Side-chain swaps in a minibinder against a radical SAM core domain

The binder covered a surface made of an exposed strand, the helix beside it and several neighboring loops. This surface belonged to a radical SAM core domain-containing protein from a marine sediment metagenome. All structures and effects described here were computed, by comparing predicted interfaces, and none was measured.

Target sequence: MPKAAITTDIIVGFPGETEGEFEESYELCRQLGFARVHVFTYSPRRETQAAEMPQPVGDKIKKQRSQKMLALAKESAQNFRQQFLGKIMPVLWEKRSGDGVWSGLTDNYIKVYARSDDDLTNKLLPVKLVEVSDDGVWGRAPKPPRFQSGAGGRMGGG

Starting binder sequence: MRRLRIENPFPAILSFKGVRVTAGGETVTNMQIRGSDRDLTLDVPDDTRTVDVEVPRKHLPIRFTIHLPRQ

Computed backbone of the complex, before any changes:
Amino acid sequence: MPKAAITTDIIVGFPGETEGEFEESYELCRQLGFARVHVFTYSPRRETQAAEMPQPVGDKIKKQRSQKMLALAKESAQNFRQQFLGKIMPVLWEKRSGDGVWSGLTDNYIKVYARSDDDLTNKLLPVKLVEVSDDGVWGRAPKPPRFQSGAGGRMGGG
Amino acid sequence: MRRLRIENPFPAILSFKGVRVTAGGETVTNMQIRGSDRDLTLDVPDDTRTVDVEVPRKHLPIRFTIHLPRQ
Repeated sequence: MPKAAITTDIIVGFPGETEGEFEESYELCRQLGFARVHVFTYSPRRETQAAEMPQPVGDKIKKQRSQKMLALAKESAQNFRQQFLGKIMPVLWEKRSGDGVWSGLTDNYIKVYARSDDDLTNKLLPVKLVEVSDDGVWGRAPKPPRFQSGAGGRMGGG
Repeated sequence: MRRLRIENPFPAILSFKGVRVTAGGETVTNMQIRGSDRDLTLDVPDDTRTVDVEVPRKHLPIRFTIHLPRQ
């Protein structure tokens, strides 16, 4: 029974945020082990007169808090993805890059990359997850029928 | 309808007074949060893929989404 993926959006630098309140948000994200934390730096809307009062110290603090939270988000996402290496998971393939790399998503929001000459658009296929990358994992098709002999790596010459 | 138990999805530092839970866009009405274990038990439609949780706080609520694996 794999762990359910938990995701969140976190705003840092919101009005009234103290160092203690930031540390609360940081510790919450660390304790829960989110699969994805989407970090937003607070930005006031321009329709209010308060929007003209930027504080240079405030902006520096916002940047520092955002950088700290982004580092945690990256670590959490990598730790989450590592749990699934070696497993075969369904992937819904979405698009192909110019270099023949397809990207898709698992049910638990892991981005998966794989190389294929086949058109995988909108196909839901089993994929073995093999290696963590910066923003996802690399996958491979489960092995073709066994005893595939020296055919240059493609089933049936295809 | 299926009964789900989601183990310890809530951090210990959050108060769950007033928490709202939705499944498939509908508010869950048969829900229990057990304080000692912080487990969430709820009834959801069989084809539910996500459970959204909103925990109120003084300034901004915490919102997170629990993604259920395909069955």

At the start, the binder's last strand ran along the target strand, with R63, T65 and H67 hydrogen bonded to target T8, T7 and A5. Binder P11, L14, L60, I62 and F64 covered nonpolar target residues, including I6, I11, F14, L28, L32 and F34. Salt bridges joined binder R57 to target E24, and binder R49 and R70 to target D107. Each step altered the working design, the best found so far.

Step 1 made the swap P9N in a binder loop, where the proline only grazed target I6 and L32. Predicted affinity was lower. The asparagine found no stable partner, and binder R70 lost its backbone hydrogen bond to target D107. The proline may have helped shape the loop in this setting.

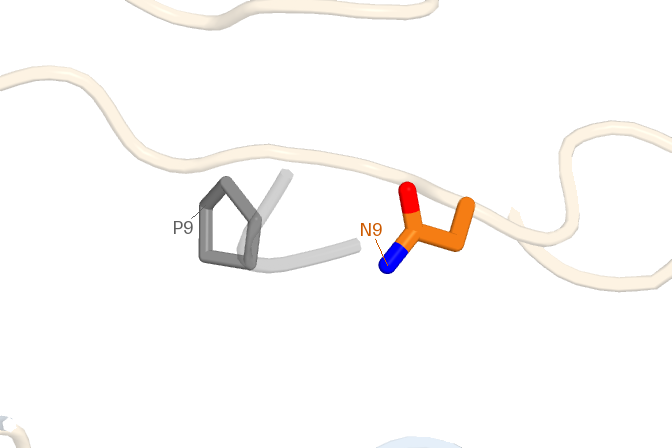
P9N with the old binder overlaid on the new pose, the old side chain gray and the new one orange; target residues, blue in these close-ups, are too distant to appear. The close-ups each come from a single predicted structure, whose polar contacts are dashed; the text follows the consensus of the predictions, so the two can differ.

Step 2 introduced I66A in the binder's last strand, at an isoleucine that brushed target A4, A5 and I6. The swap was computed to be unfavorable. Alanine kept faint contact with A5 and I6 only. Since isoleucine also suits a strand better than alanine, the cost may have been partly structural.

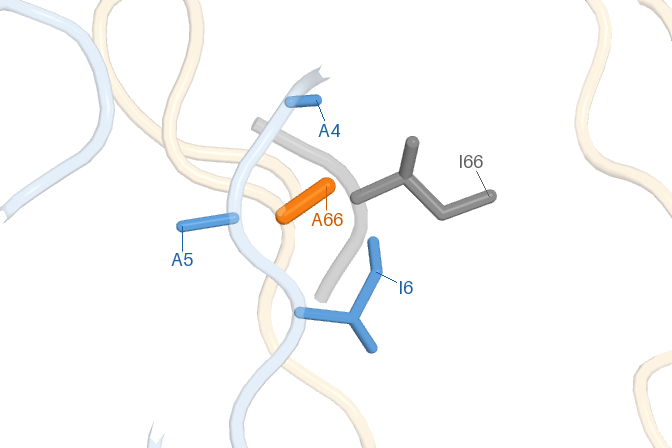
I66A beside target A4, A5 and I6.

Step 3 combined P9S/P11Y/F64M. P9 lay lightly against target I6 and L32, P11 in the binder's first helix rested on L28 and L32, and F64 in the last strand covered I6, T8 and F34. Predicted affinity rose, and this became the working design. The binder shifted on the target: S9 hydrogen bonded to the Q31 backbone, Y11 just reached Q31, and M64 settled against I6, L32 and F34. Binder N8 gained contact with I6 and L32, and binder F10 with I6. Flexible methionine may have let the loop and helix close in on this nonpolar patch, although no swap could be credited alone.

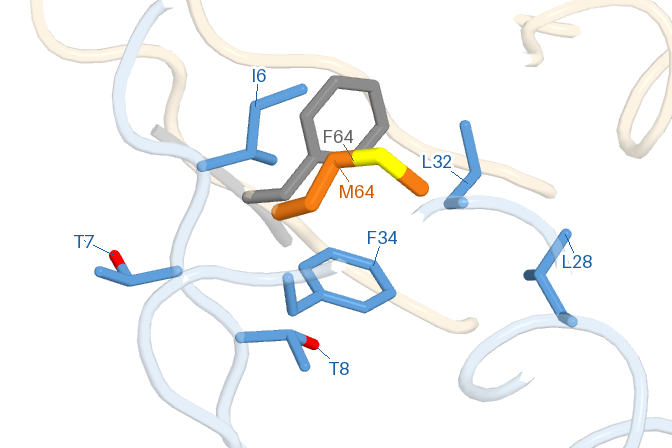
F64M among target I6, T7, T8, L28, L32 and F34.

Step 4 tested S9N, replacing the serine that bonded to the backbone of target Q31. This was computed to be favorable and was carried forward. Asparagine kept the bond, and binder P69 gained contact with target D107. The longer side chain perhaps reached Q31 with better geometry. The same residue had found no partner in step 1, so its value apparently depended on the swaps at positions 11 and 64.

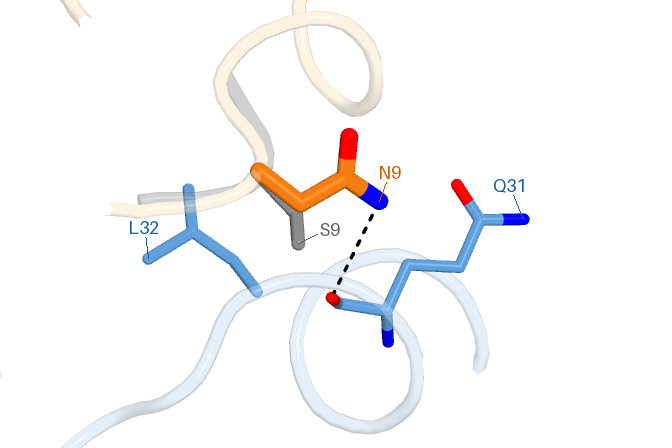
S9N next to target Q31 and L32.

Step 5 tried N8Y/L60Y/H67E. Loop residue N8 lay against target I6, L32 and G33 and bonded to the G33 backbone, while loop residue L60 covered I11 and F14. Strand residue H67 paired with the A5 backbone, bonded to T7 and touched Y109. Predicted affinity was much lower. Y60 kept both partners, but Y8 made no lasting contact, and E67 lost T7. Binder F10 and M64 also came away from I6. Tyrosine was probably too bulky for position 8, though the loss at T7 may also have mattered.

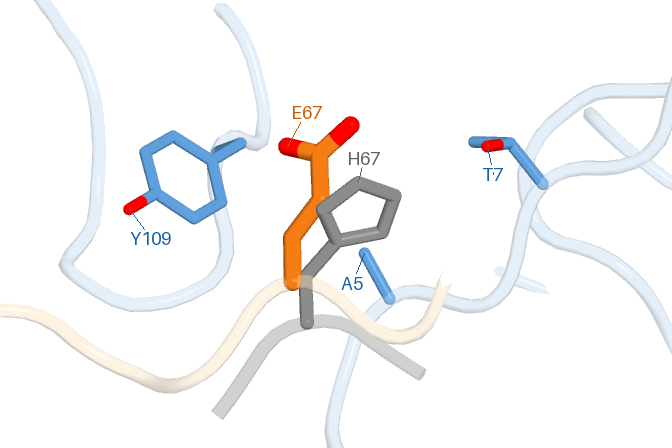
H67E with target A5, T7 and Y109.

In step 6 the swaps were E7R/N8L/H59S. Loop residue E7 skimmed target K3, and N8 held its place by G33. H59, also in a loop, lay against F14, G16 and E21 and hydrogen bonded to the latter two. The set was computed to be strongly unfavorable. Neither R7 nor L8 engaged the target, and S59 retained only the bonds to E21. Leucine resembles asparagine in size but has no side-chain amide to bond with G33, and serine has no ring to lay against F14, so both were plausible causes.

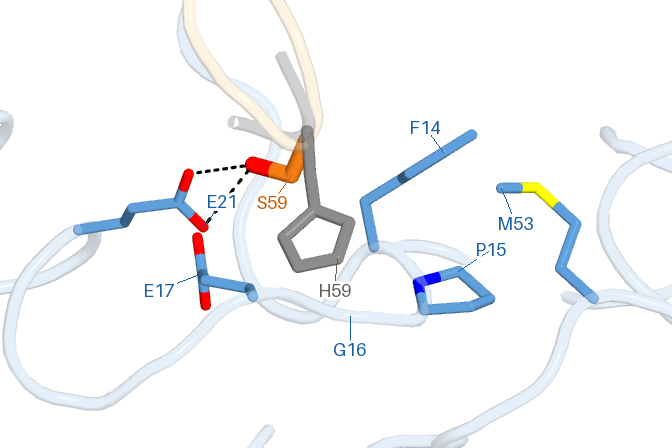
H59S near target F14, G16, E17 and E21.

Step 7 applied F10Y/R57H/R63M. F10, in the first helix, covered target I6 and L32. Loop residue R57 formed a salt bridge with E24 and bonded to S25 and the E21 backbone, while R63 bonded to T8 through its backbone. Predicted affinity fell sharply. Y10 lay against Q31 instead, H57 scarcely reached E24, and binder N8 lost I6, L32 and its bond to G33. M63 kept the backbone bond, and binder K58 took up a salt bridge with E24. Likely causes were a polar hydroxyl unsuited to the nonpolar patch and a histidine too short for arginine's network.

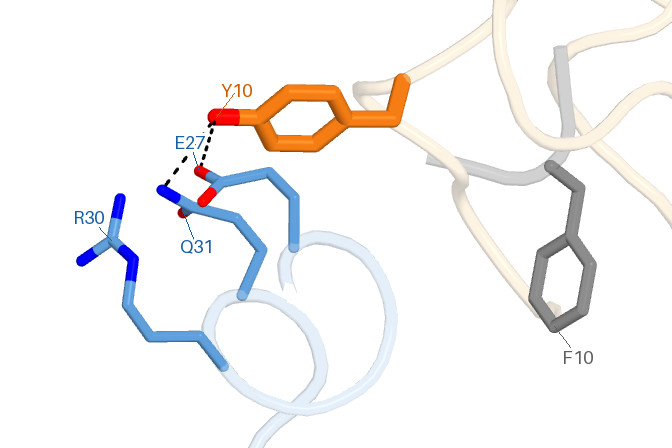
F10Y near target E27, R30 and Q31, with the old binder overlaid on the new pose.

Step 8 brought together E7W/A12F/I62S. E7 had only a glancing contact with target K3, helix residue A12 sat against Q31 and L32, and strand residue I62 rested on L28. The result was computed to be highly unfavorable. The binder could not be placed reliably, so new contacts could not be read. Crowding at position 12 and loss of nonpolar cover over L28 were possible explanations.

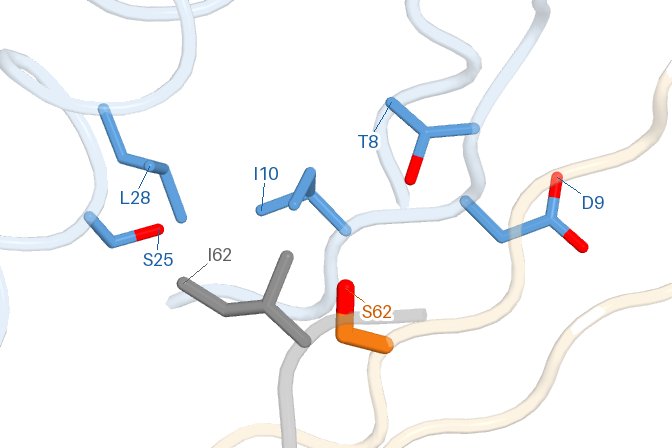
I62S with target T8, I10, S25 and L28.

Step 9 made the single swap P69T, in the loop after the last strand, where proline touched target M1, P2 and D107. The working design had the higher predicted affinity. Threonine kept only D107, suggesting that the proline ring helped by nestling against the start of the target chain.

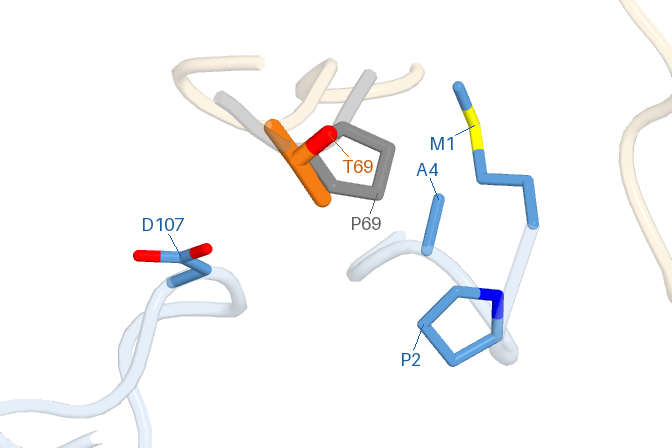
P69T beside target M1, P2, A4 and D107.

Step 10 examined A12F/T65H/P69I. A12 abutted target Q31 and L32, T65 paired with the T7 backbone, and P69 met M1, P2 and D107. A large drop in predicted affinity followed. H65 added a hydrogen bond to D9, and I69 gained a backbone bond to K3 and contacts with A4 and N108, while leaving M1 and P2. However, F12 found no firm contact, and binder N8 lost I6, L32 and its G33 bond. A large ring at position 12 may have pried this region away, outweighing the new bonds.

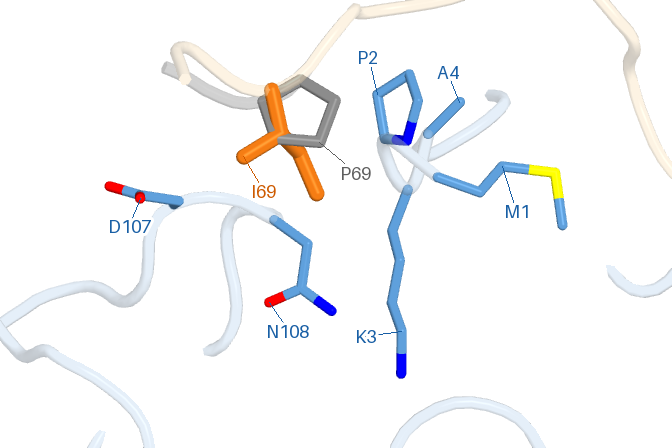
P69I among target M1, P2, K3, A4, D107 and N108.

Step 11 used E7G/L60A/P69V. E7 brushed target K3, L60 covered I11 and F14, and P69 lay by M1, P2 and D107. These swaps were computed to be very unfavorable. G7 grazed M1 and P2, A60 fell out of contact, and V69 kept only D107. Binder H59 also lost F14, and binder N8 lost L32. Smaller or less well fitted side chains probably left nonpolar surface uncovered at both ends of the strand.

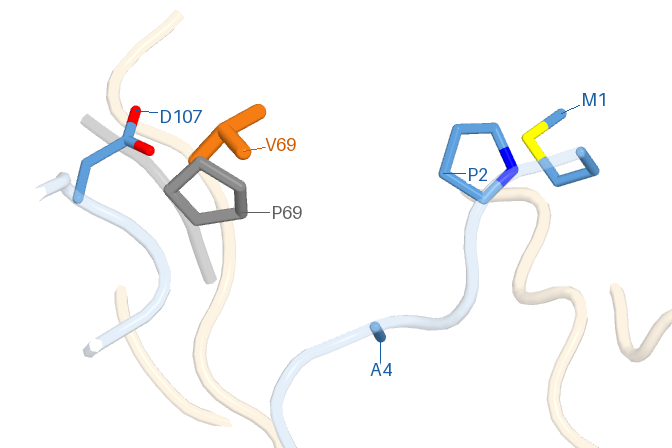
P69V with target M1, P2, A4 and D107.

Step 12 introduced F10H/A12D/L60I, at residues that covered target I6 and L32, Q31 and L32, and I11 and F14, respectively. Predicted affinity was far lower. H10 only skimmed Q31, D12 had no stable partner, and I60 retained F14 alone. Binder N8 again lost I6, L32 and its G33 bond. Polar or charged groups likely suited the L32 patch poorly.

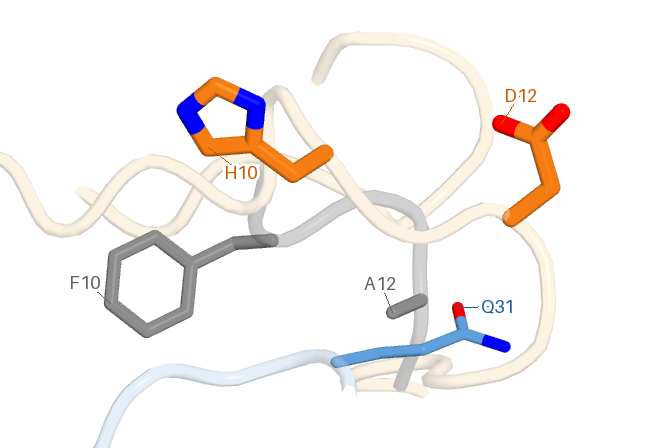
F10H and A12D near target Q31, with the old binder overlaid on the new pose.

Step 13 tested E7P/F10V/L60Q. E7 was in light contact with target K3, F10 spanned I6 and L32, and L60 spanned I11 and F14. The combination was computed to be unfavorable. P7 rested on K3, V10 reached only L32, and Q60 kept both partners. Binder N8 traded L32 and its G33 bond for K3 and a bond to the A4 backbone, while binder I13 met L32. Valine's nonpolar character and this rearrangement may have softened the loss of the ring.

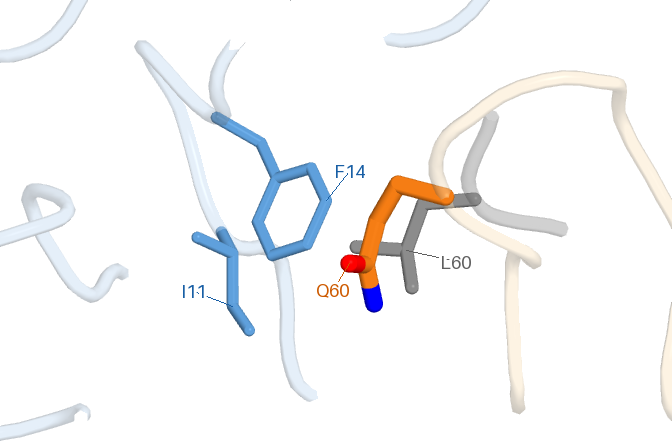
L60Q against target I11 and F14.

Step 14 tried E7D/A12E/I62L, where E7 grazed target K3, A12 lay against Q31 and L32, and I62 covered L28. Predicted affinity dropped steeply. D7 only brushed the target's first residues, E12 brushed L32, and L62 sat loosely among T8, I10 and L28. Binder N8 lost L32 and its G33 bond, and binder F16 lost E24. As with the other replacements of A12, a larger side chain seemed hard to accommodate, and leucine's different branching may have added to the cost.

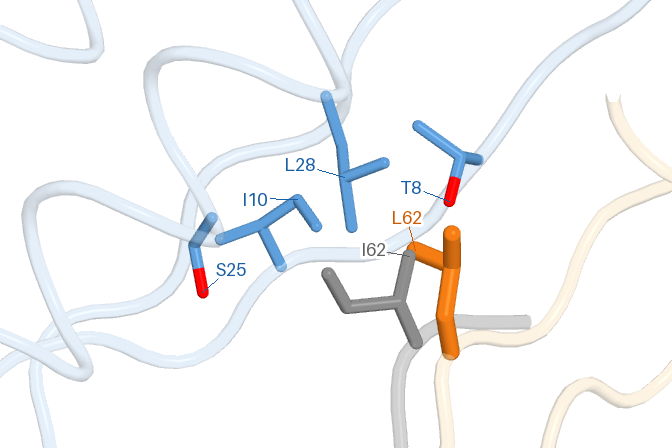
I62L near target T8, I10, S25 and L28.

Step 15 combined N9P/F16L/M64F, restoring the starting residues at positions 9 and 64. N9 bonded to the backbone of target Q31, loop residue F16 lay against E24, and M64 touched I6, L32 and F34. The outcome was computed to be strongly unfavorable. P9, unable to donate a hydrogen bond, merely grazed L32, and L16 lost contact. F64 touched T8 in place of L32, and binder N8 lost I6, L32 and its G33 bond. The reversions apparently undid the fit gained earlier, though F16L may have contributed.

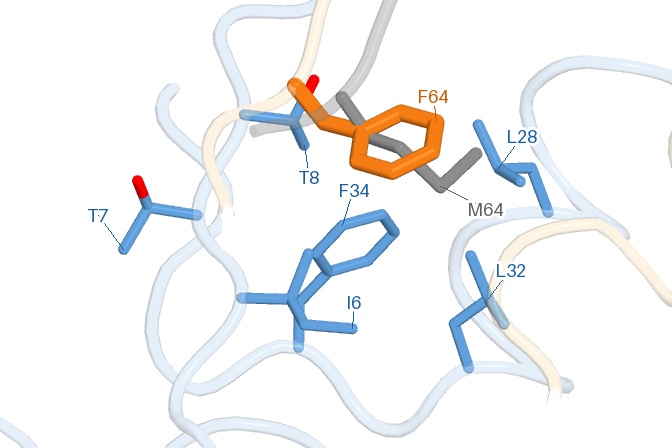
M64F among target I6, T7, T8, L28, L32 and F34.

Step 16 made the swap R63Y, at a strand residue that bonded to target T8 through its backbone. Predicted affinity was essentially unchanged, and the working design was kept. Tyrosine preserved the bond, as methionine had, presumably because it did not depend on the side chain.

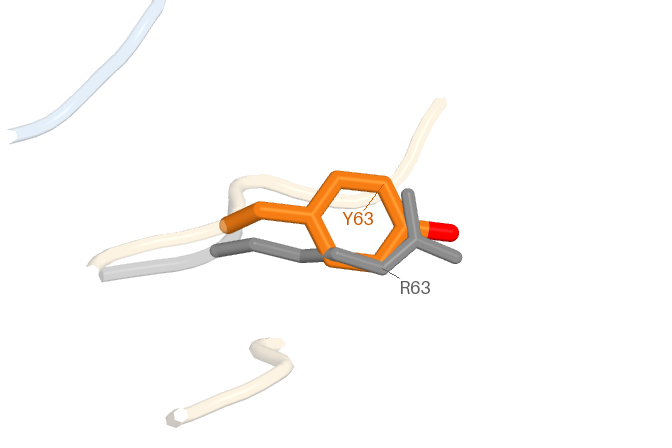
R63Y, with no target residue near enough to be drawn.

The best design overall was that of step 4, differing from the start by P9N/P11Y/F64M. Its predicted affinity was much higher than the starting binder's, and its interface was modelled with confidence.

Final binder sequence: MRRLRIENNFYAILSFKGVRVTAGGETVTNMQIRGSDRDLTLDVPDDTRTVDVEVPRKHLPIRMTIHLPRQ

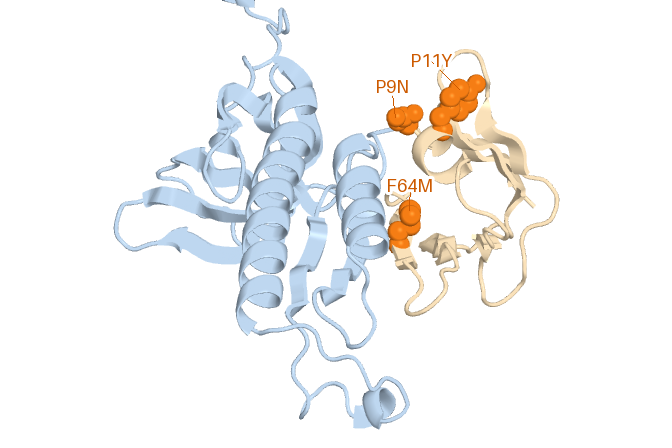
The final complex, with the target pale blue, the binder pale orange and the side chains that differ from the start as orange spheres.

For this target, the predictions favored a binder strand paired through positions 63, 65 and 67 with target T8, T7 and A5, beside close cover of target I6, L32 and F34. That cover came from flexible M64, aromatic F10 and small A12, with the amides of N8 and N9 bonded to the backbones of target G33 and Q31. Single swaps supported isoleucine at 66, proline at 69 and, in this pose, asparagine at 9, while position 63 tolerated another side chain.

With less certainty, since these residues changed only in groups, the predictions favored binder R57 by target E24, H59 by F14 and E21, L60 over I11 and F14, I62 on L28, and H67 by T7. They disfavored bulk or charge at binder position 12, polar rings at 10, and trimming the nonpolar contacts. Every variant that broke the bond between binder N8 and target G33 had lower predicted affinity, even when it gained contacts elsewhere.